The target is a DUF1311 domain-containing protein from Pseudoduganella.

Target sequence: MRMNAVSILLCTFHLSGLCSSAHLPRDVSAYVENAEACEHFGGEYDSELPFDQKREIENGIRKYCSAANRQLSMLRKKYRRDPAMLAVINRHANEAVTDYR

Starting nanobody, numbered sequentially like the target: QVQLQESGGGLVQAGGSLRLSCAASGSISRFVRVGWYRQAPGKLRELVAAITSRGRTDYADSVKGRFTISRDNAKNTVYLQMNSLKAEDTAVYYCNAKRVRGSEPSTYWGQGTQVTVSS

Computed backbone of the complex, before any changes:
């Protein structure tokens, strides 16, 4: 039986009986990456920074927080009957993601 | 409007410990990052420690291994445990919180609490 790259990346879970680190679906992991970038840029903002640096940070906020916001809506629908996956999704759904405008 | 209130500062002998608290006037889950800065007389304000909403921490090199930042979401409070204090740690310590709401970043500061380490 052939395994795709995602199954190989999830590793030896079936062989070792426990693989705790790499079982997120690709759509959830992509959302997590965007939510983490959103958090990173939000945390880097400082009103005393030079104008160009503030602009770069604001562009990062707009890019990554908006992407995470759109993904959040789709993932909550898709995984609505999966409480464990919803817990992962919601753990990354801070105000920067949920209250994006 | 967000208010941050520091407490726990004071005078302590070198080698001693203090725990600073930063209580927020609402849920700290709103902040993408909360941290501690310090400023000694004649020096620039510097980052001491920060913690993100996901629990990722960042420390100044001068405090690594001695200071620990943590948070308690139920109490809306962020803590700085300061061990093995040195005279060089004497400063005013400020709580700082960063928020993004509706794509707009903002920053909030507490009034500061004095930490004095005597030799």
């Amino acid at each position: 039986m052939r395994m795709n790259a995602v199954s190989i990346l999830l590793c030896t879970f079936h062989l070792s009986g426990l693989c705790s680190s790499a079982h997120l679906p690709r759509d959830v992991s992509a959302y997590v990456e965007n939510a983490e970038a959103c958090e990173h840029f939000g945390g880097e903002y400082d009103s005393e920074l030079p104008f160009d640096q503030k602009r770069e940070i604001e562009n990062g906020i707009r890019k990554y927080c908006s992407a995470a916001n759109r993904q959040l809506s789709m993932l909550r629908k898709k995984y609505r009957r999966d409480p464990a996956m919803l817990a992962v999704i919601n753990r990354h759904a801070n105000e920067a993601v949920t209250d994006y405008r | 409007q967000v208010q941050l209130q520091e407490s726990g500062g004071g005078l302590v002998q070198a080698g001693g410990s203090l725990r600073l608290s930063c209580a927020a006037s609402g849920s700290i889950s709103r902040f993408v990052r909360v941290g501690w800065y310090r400023q000694a007389p004649g020096k620039l304000r510097e980052l001491v420690a920060a913690i993100t909403s996901r629990g990722r921490t960042d420390y100044a090199d001068s405090v690594k291994g001695r200071f620990t930042i943590s948070r308690d979401n139920a109490k809306n409070t962020v803590y700085l445990q300061m061990n093995s204090l040195k005279a060089e740690d004497t400063a005013v310590y400020y709580c700082n919180a960063k928020r993004v709401r509706g794509s707009e970043p903002s920053t909030y500061w507490g009034q500061g609490t004095q930490v004095t380490v005597s030799s």

All structures and binding outcomes here are computational predictions, and none has been measured.

The first step mutates the binder's arginine 54 to lysine and proline 105 to glutamate, and is predicted to diminish binding sharply. Arg54 normally forms a salt bridge with target Glu36, and Pro105 rests against target Tyr45 and Ile61. The variant has no reliable pose, and neither mutation can be singled out.

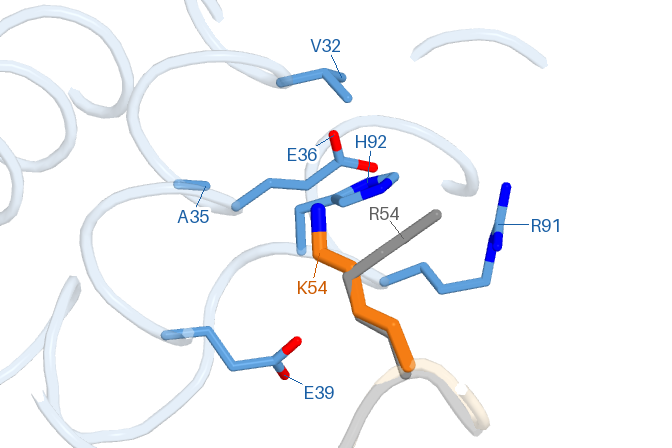
Arginine 54 to lysine, overlaid on the earlier pose near target Glu36, Glu39 and His92, with the old side chain gray, the new orange and the target blue. Only one of the repeated predictions is pictured each time, with dashes for its possible hydrogen bonds; a bond that most other predictions lack is treated as absent in the text.

Changing valine 32 to serine and arginine 99 to lysine ranks far lower than the start. Val32 lies against target Gly42, while Arg99 pairs with target Glu95. Serine offers less nonpolar surface and lysine less reach, but without a trustworthy pose these remain guesses.

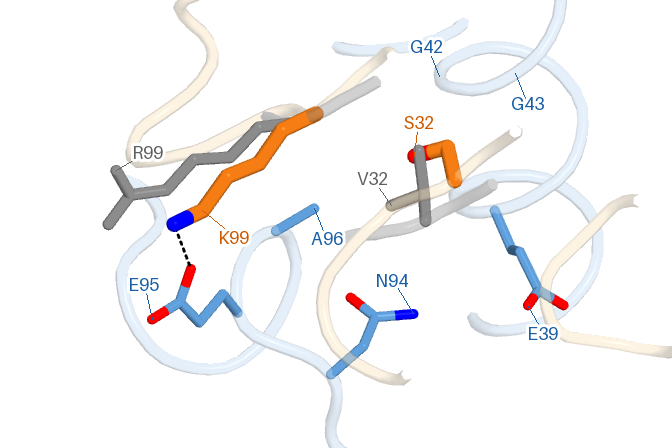
Valine 32 to serine and arginine 99 to lysine, with target Gly42 and Glu95.

With valine 32 to leucine and arginine 99 to leucine, the design ranks much lower. The binder shifts, taking Leu32 from target Gly42 to Glu36 and Ala37. Uncharged Leu99 cannot keep the salt bridge to target Glu95 and finds no stable partner.

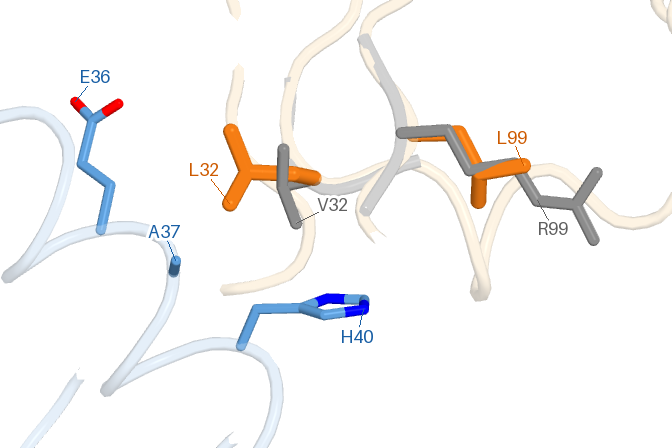
Valine 32 to leucine and arginine 99 to leucine, with the old binder overlaid on the new pose near target Glu36, Ala37 and His40.

Mutating lysine 98 to glutamate and glycine 102 to tyrosine is predicted to diminish binding greatly, and no dependable pose emerges. Both CDR3 residues originally hydrogen-bond to target backbone, Lys98 at Tyr45 and Gly102 at Asp99. Glutamate may be repelled by this acidic surface, and tyrosine may crowd the loop.

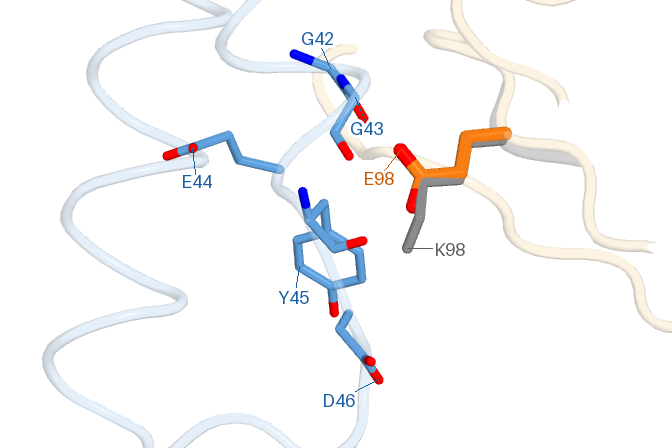
Lysine 98 to glutamate, overlaid on the earlier pose beside target Gly42 through Asp46.

The next step, valine 32 to isoleucine alone, ranks far lower. One added methylene leaves the binder without a credible pose, suggesting that this CDR1 position has little room to spare against target Gly42.

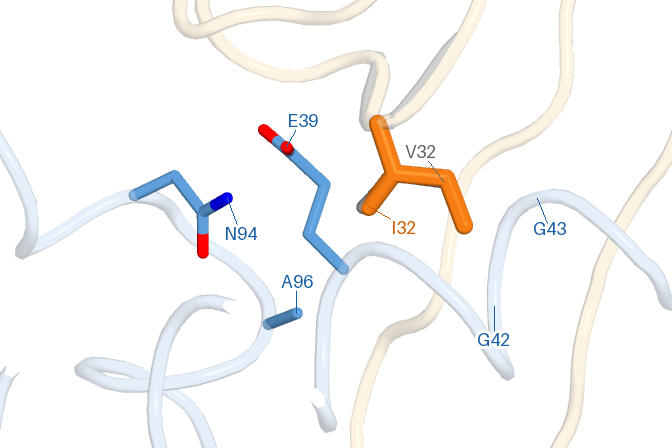
Valine 32 to isoleucine, overlaid on the earlier pose near target Gly42 and Gly43.

Arginine 33 to leucine with serine 53 to tyrosine also ranks much lower. The pose moves, although Leu33 still touches target Gly43. Tyr53 lies against target Ala93 and Asn94, giving up serine's hydrogen bonds to Glu39 and Asn94, which may account for some of the drop.

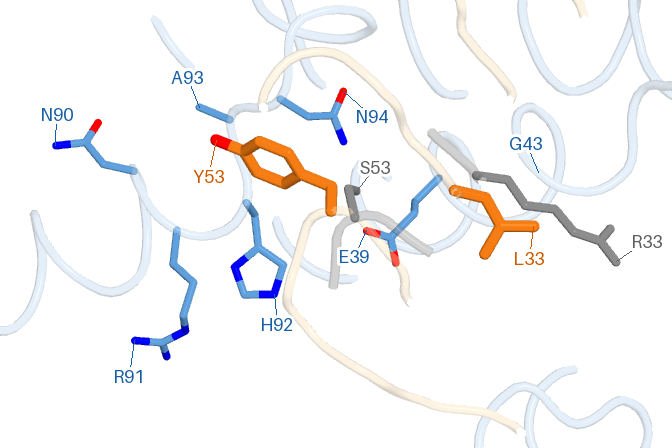
Serine 53 to tyrosine and arginine 33 to leucine, with target Glu39, Gly43, Ala93 and Asn94.

Arginine 54 to methionine is predicted to boost binding, and the variant becomes the running best. This CDR2 residue loses its salt bridge to target Glu36 and hydrogen bond to His92, yet still packs against both, keeps its backbone bond to Glu39 and adds contact with Ala35. Packing seems to matter more here than charge.

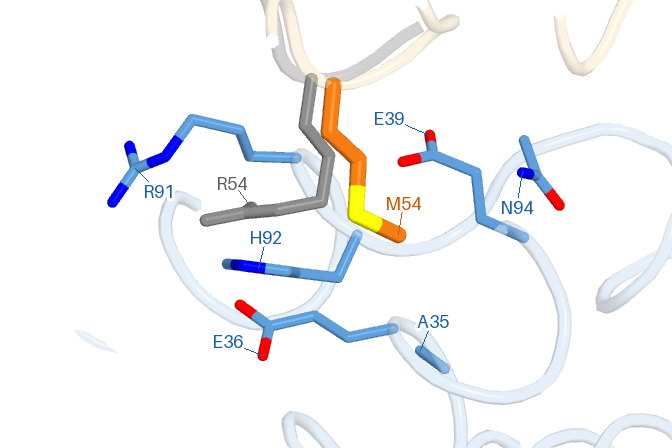
Arginine 54 to methionine, among target Ala35, Glu36, Glu39 and His92.

On that background, arginine 30 to lysine leaves the ranking essentially unchanged, so Arg30 stays. Either long, positive side chain lies against target Glu95.

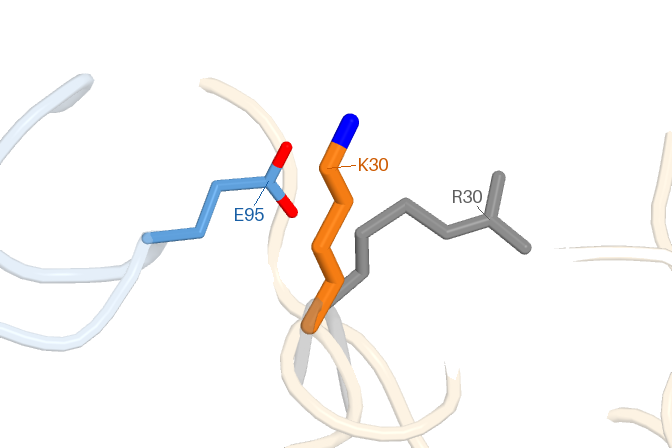
Arginine 30 to lysine, beside target Glu95.

Serine 103 to threonine ranks lower than the running best. Both residues touch target Tyr100, so the contacts do not explain the decline.

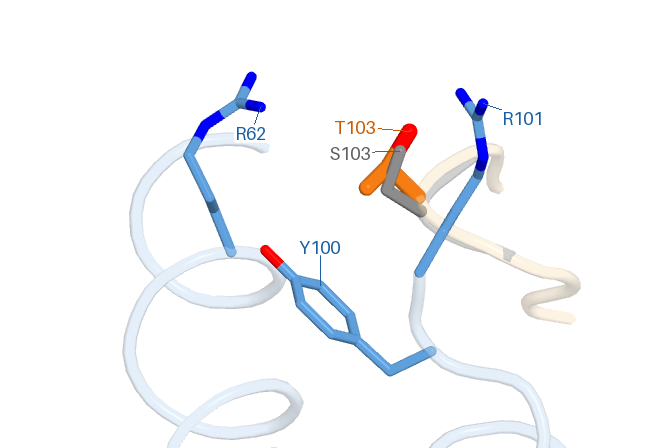
Serine 103 to threonine, with target Arg62, Tyr100 and Arg101.

Combining methionine 54 to arginine with arginine 99 to threonine is predicted to diminish binding steeply. Arg54 forms salt bridges with target Glu36 and Glu39, but Thr99 loses hold of target Glu95, even as the binder's Arg30 pairs with it. The fall exceeds the earlier gain from methionine, suggesting that Arg99 matters too.

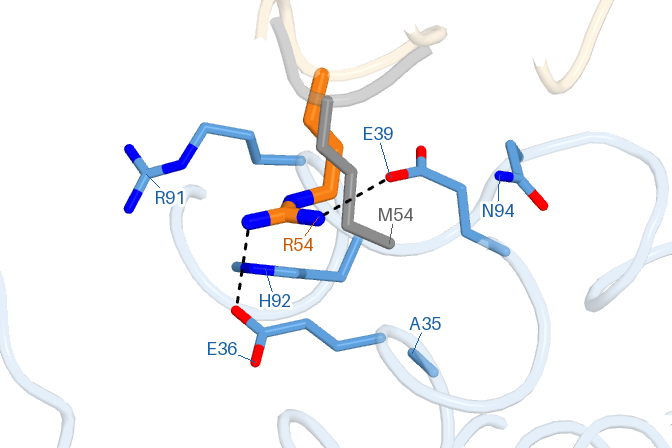
Methionine 54 to arginine, near target Ala35, Glu36, Glu39 and His92.

Valine 32 to glutamine together with proline 105 to glycine ranks far lower. Gln32 stays on target Gly42 and adds a hydrogen bond to Asn94. However, Gly105 loses target Ile61 and only grazes Tyr45, whose backbone no longer bonds to the binder's Lys98. Lost packing and a looser loop could both contribute.

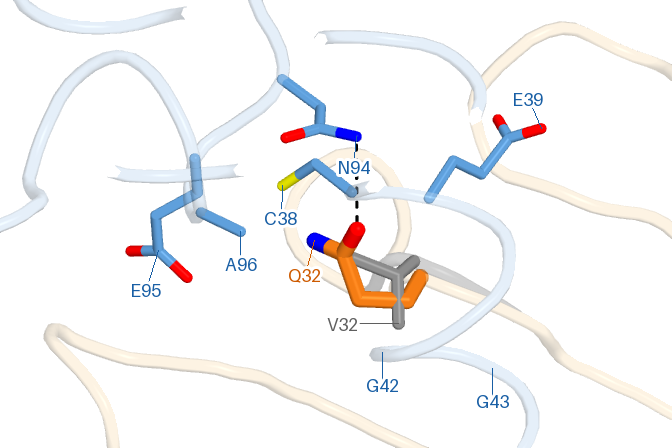
Valine 32 to glutamine, with target Gly42 and Asn94.

A step pairing valine 32 to proline with proline 105 to tyrosine ranks much lower as well. It disturbs the residues covering target Gly42, Tyr45 and Ile61, but yields no reliable pose from which to assign a cause.

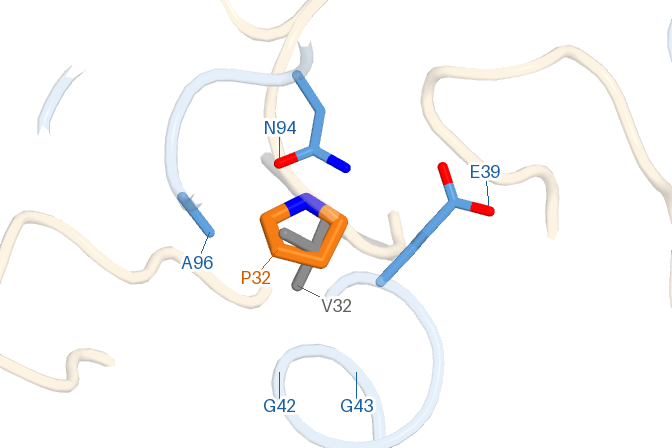
Valine 32 to proline, overlaid on the earlier pose near target Gly42 and Gly43.

Lysine 98 to arginine and serine 103 to arginine together are predicted to boost binding, and both join Met54 in the running best. Where lysine bonded to the backbone of target Tyr45, Arg98's broad guanidinium group also reaches that of Gly43 and Glu44 and forms a salt bridge with Asp46. Arg103 keeps target Tyr100, adds packing against Arg62 and hydrogen-bonds to the backbone of Arg101. Either mutation, or both, could supply the gain.

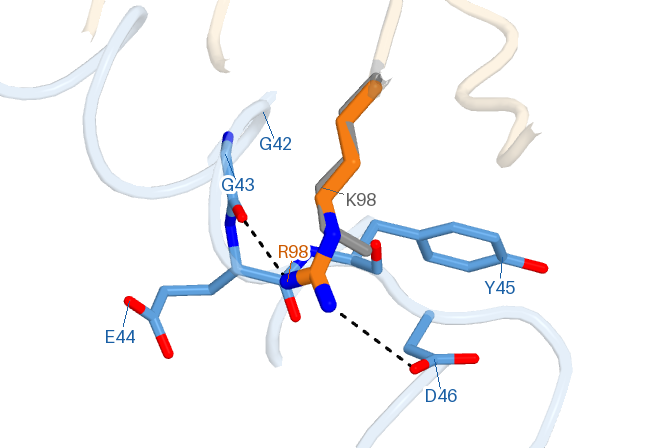
Lysine 98 to arginine, beside target Gly43, Glu44, Tyr45 and Asp46.

Methionine 54 to tyrosine with arginine 56 to tyrosine ranks about level with the running best and is not kept. Tyr54 retains methionine's contacts and adds hydrogen bonds to target Asn94 and the His92 backbone. Tyr56 trades a salt bridge with target Glu36 for a hydrogen bond and packing, so gains and losses may cancel.

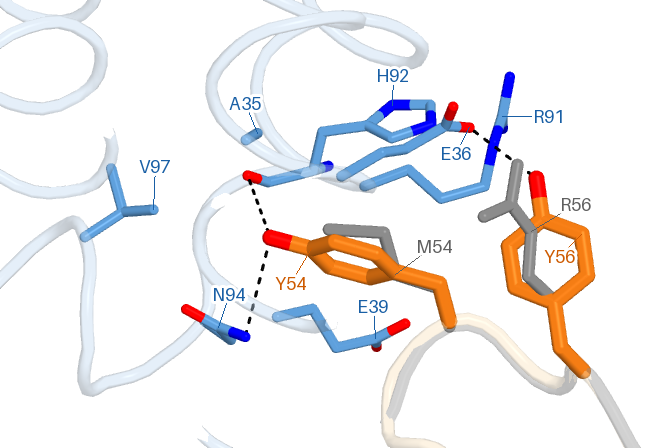
Methionine 54 to tyrosine and arginine 56 to tyrosine, with target Glu36, Glu39, His92 and Asn94.

Mutating valine 100 to alanine and glycine 102 to alanine is predicted to diminish binding substantially. Ala100 still meets target Gly42 but falls short of Ile61 and Ala96. Ala102 settles against target Tyr100, while the binder's Arg103 loses its packing there and on Arg62. Reduced hydrophobic contact and a displaced loop are both plausible causes.

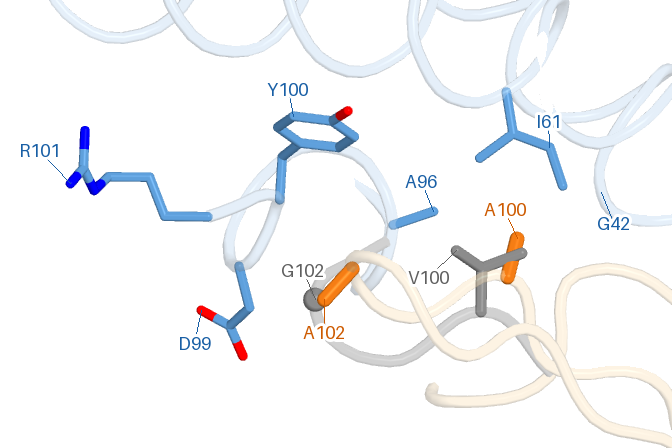
Valine 100 to alanine and glycine 102 to alanine, with target Gly42, Ile61, Ala96 and Tyr100.

Proline 105 to leucine ranks far lower. Leucine keeps target Tyr45 and Ile61 but loses Glu58, and the binder's Arg103 lets go of target Arg62, Tyr100 and Arg101. Proline's ring probably holds CDR3 in shape, which hydrophobicity alone cannot do.

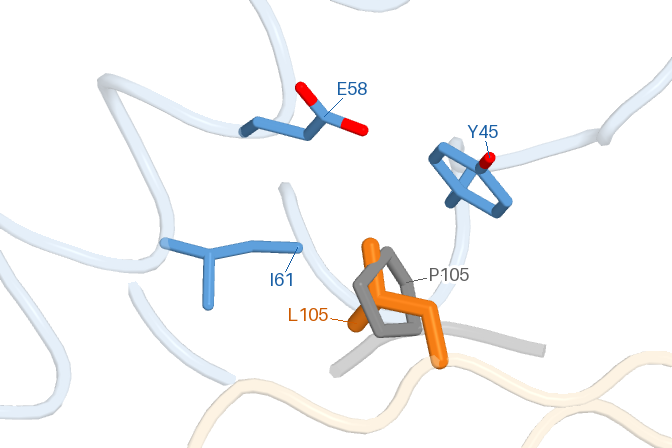
Proline 105 to leucine, with target Tyr45, Glu58 and Ile61.

The best design overall carries Met54, Arg98 and Arg103, ranks higher than the start and has a confidently predicted interface.

Final sequence: QVQLQESGGGLVQAGGSLRLSCAASGSISRFVRVGWYRQAPGKLRELVAAITSMGRTDYADSVKGRFTISRDNAKNTVYLQMNSLKAEDTAVYYCNARRVRGREPSTYWGQGTQVTVSS

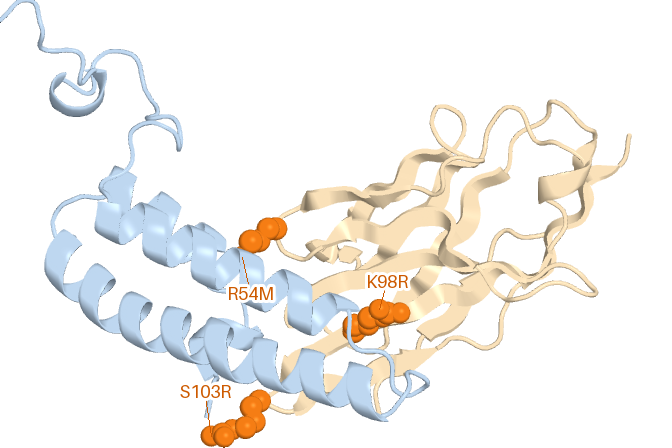
The final complex, with the target pale blue, the binder pale orange and the changed side chains as orange spheres.

The predictions favor a binder that combines snug nonpolar packing with well-placed arginines. In CDR3, that means Arg98 along target Gly43 through Asp46, Arg99 at target Glu95 and Arg103 near target Tyr100, although the benefits of Arg98 and Arg103 are untested separately. Binder Val100 and Pro105 cover target Ile61, with the proline also on Tyr45, and Val32 fits against target Gly42. In CDR2, the small polar Thr52 and Ser53 hydrogen-bond to target Glu39, while position 54 favors methionine over arginine despite the acidic neighbors. Tyrosines at 54 and 56 together are tolerated, as is lysine at 30.

The clearest mutations to avoid are replacements of the binder's Val32 and Pro105, where even another hydrophobic residue carries a large predicted cost. Threonine at 103 is also disfavored. Replacing Arg99, Val100, Gly102, Arg33 or Ser53, or making position 98 acidic, looks risky, though that evidence comes only from paired mutations.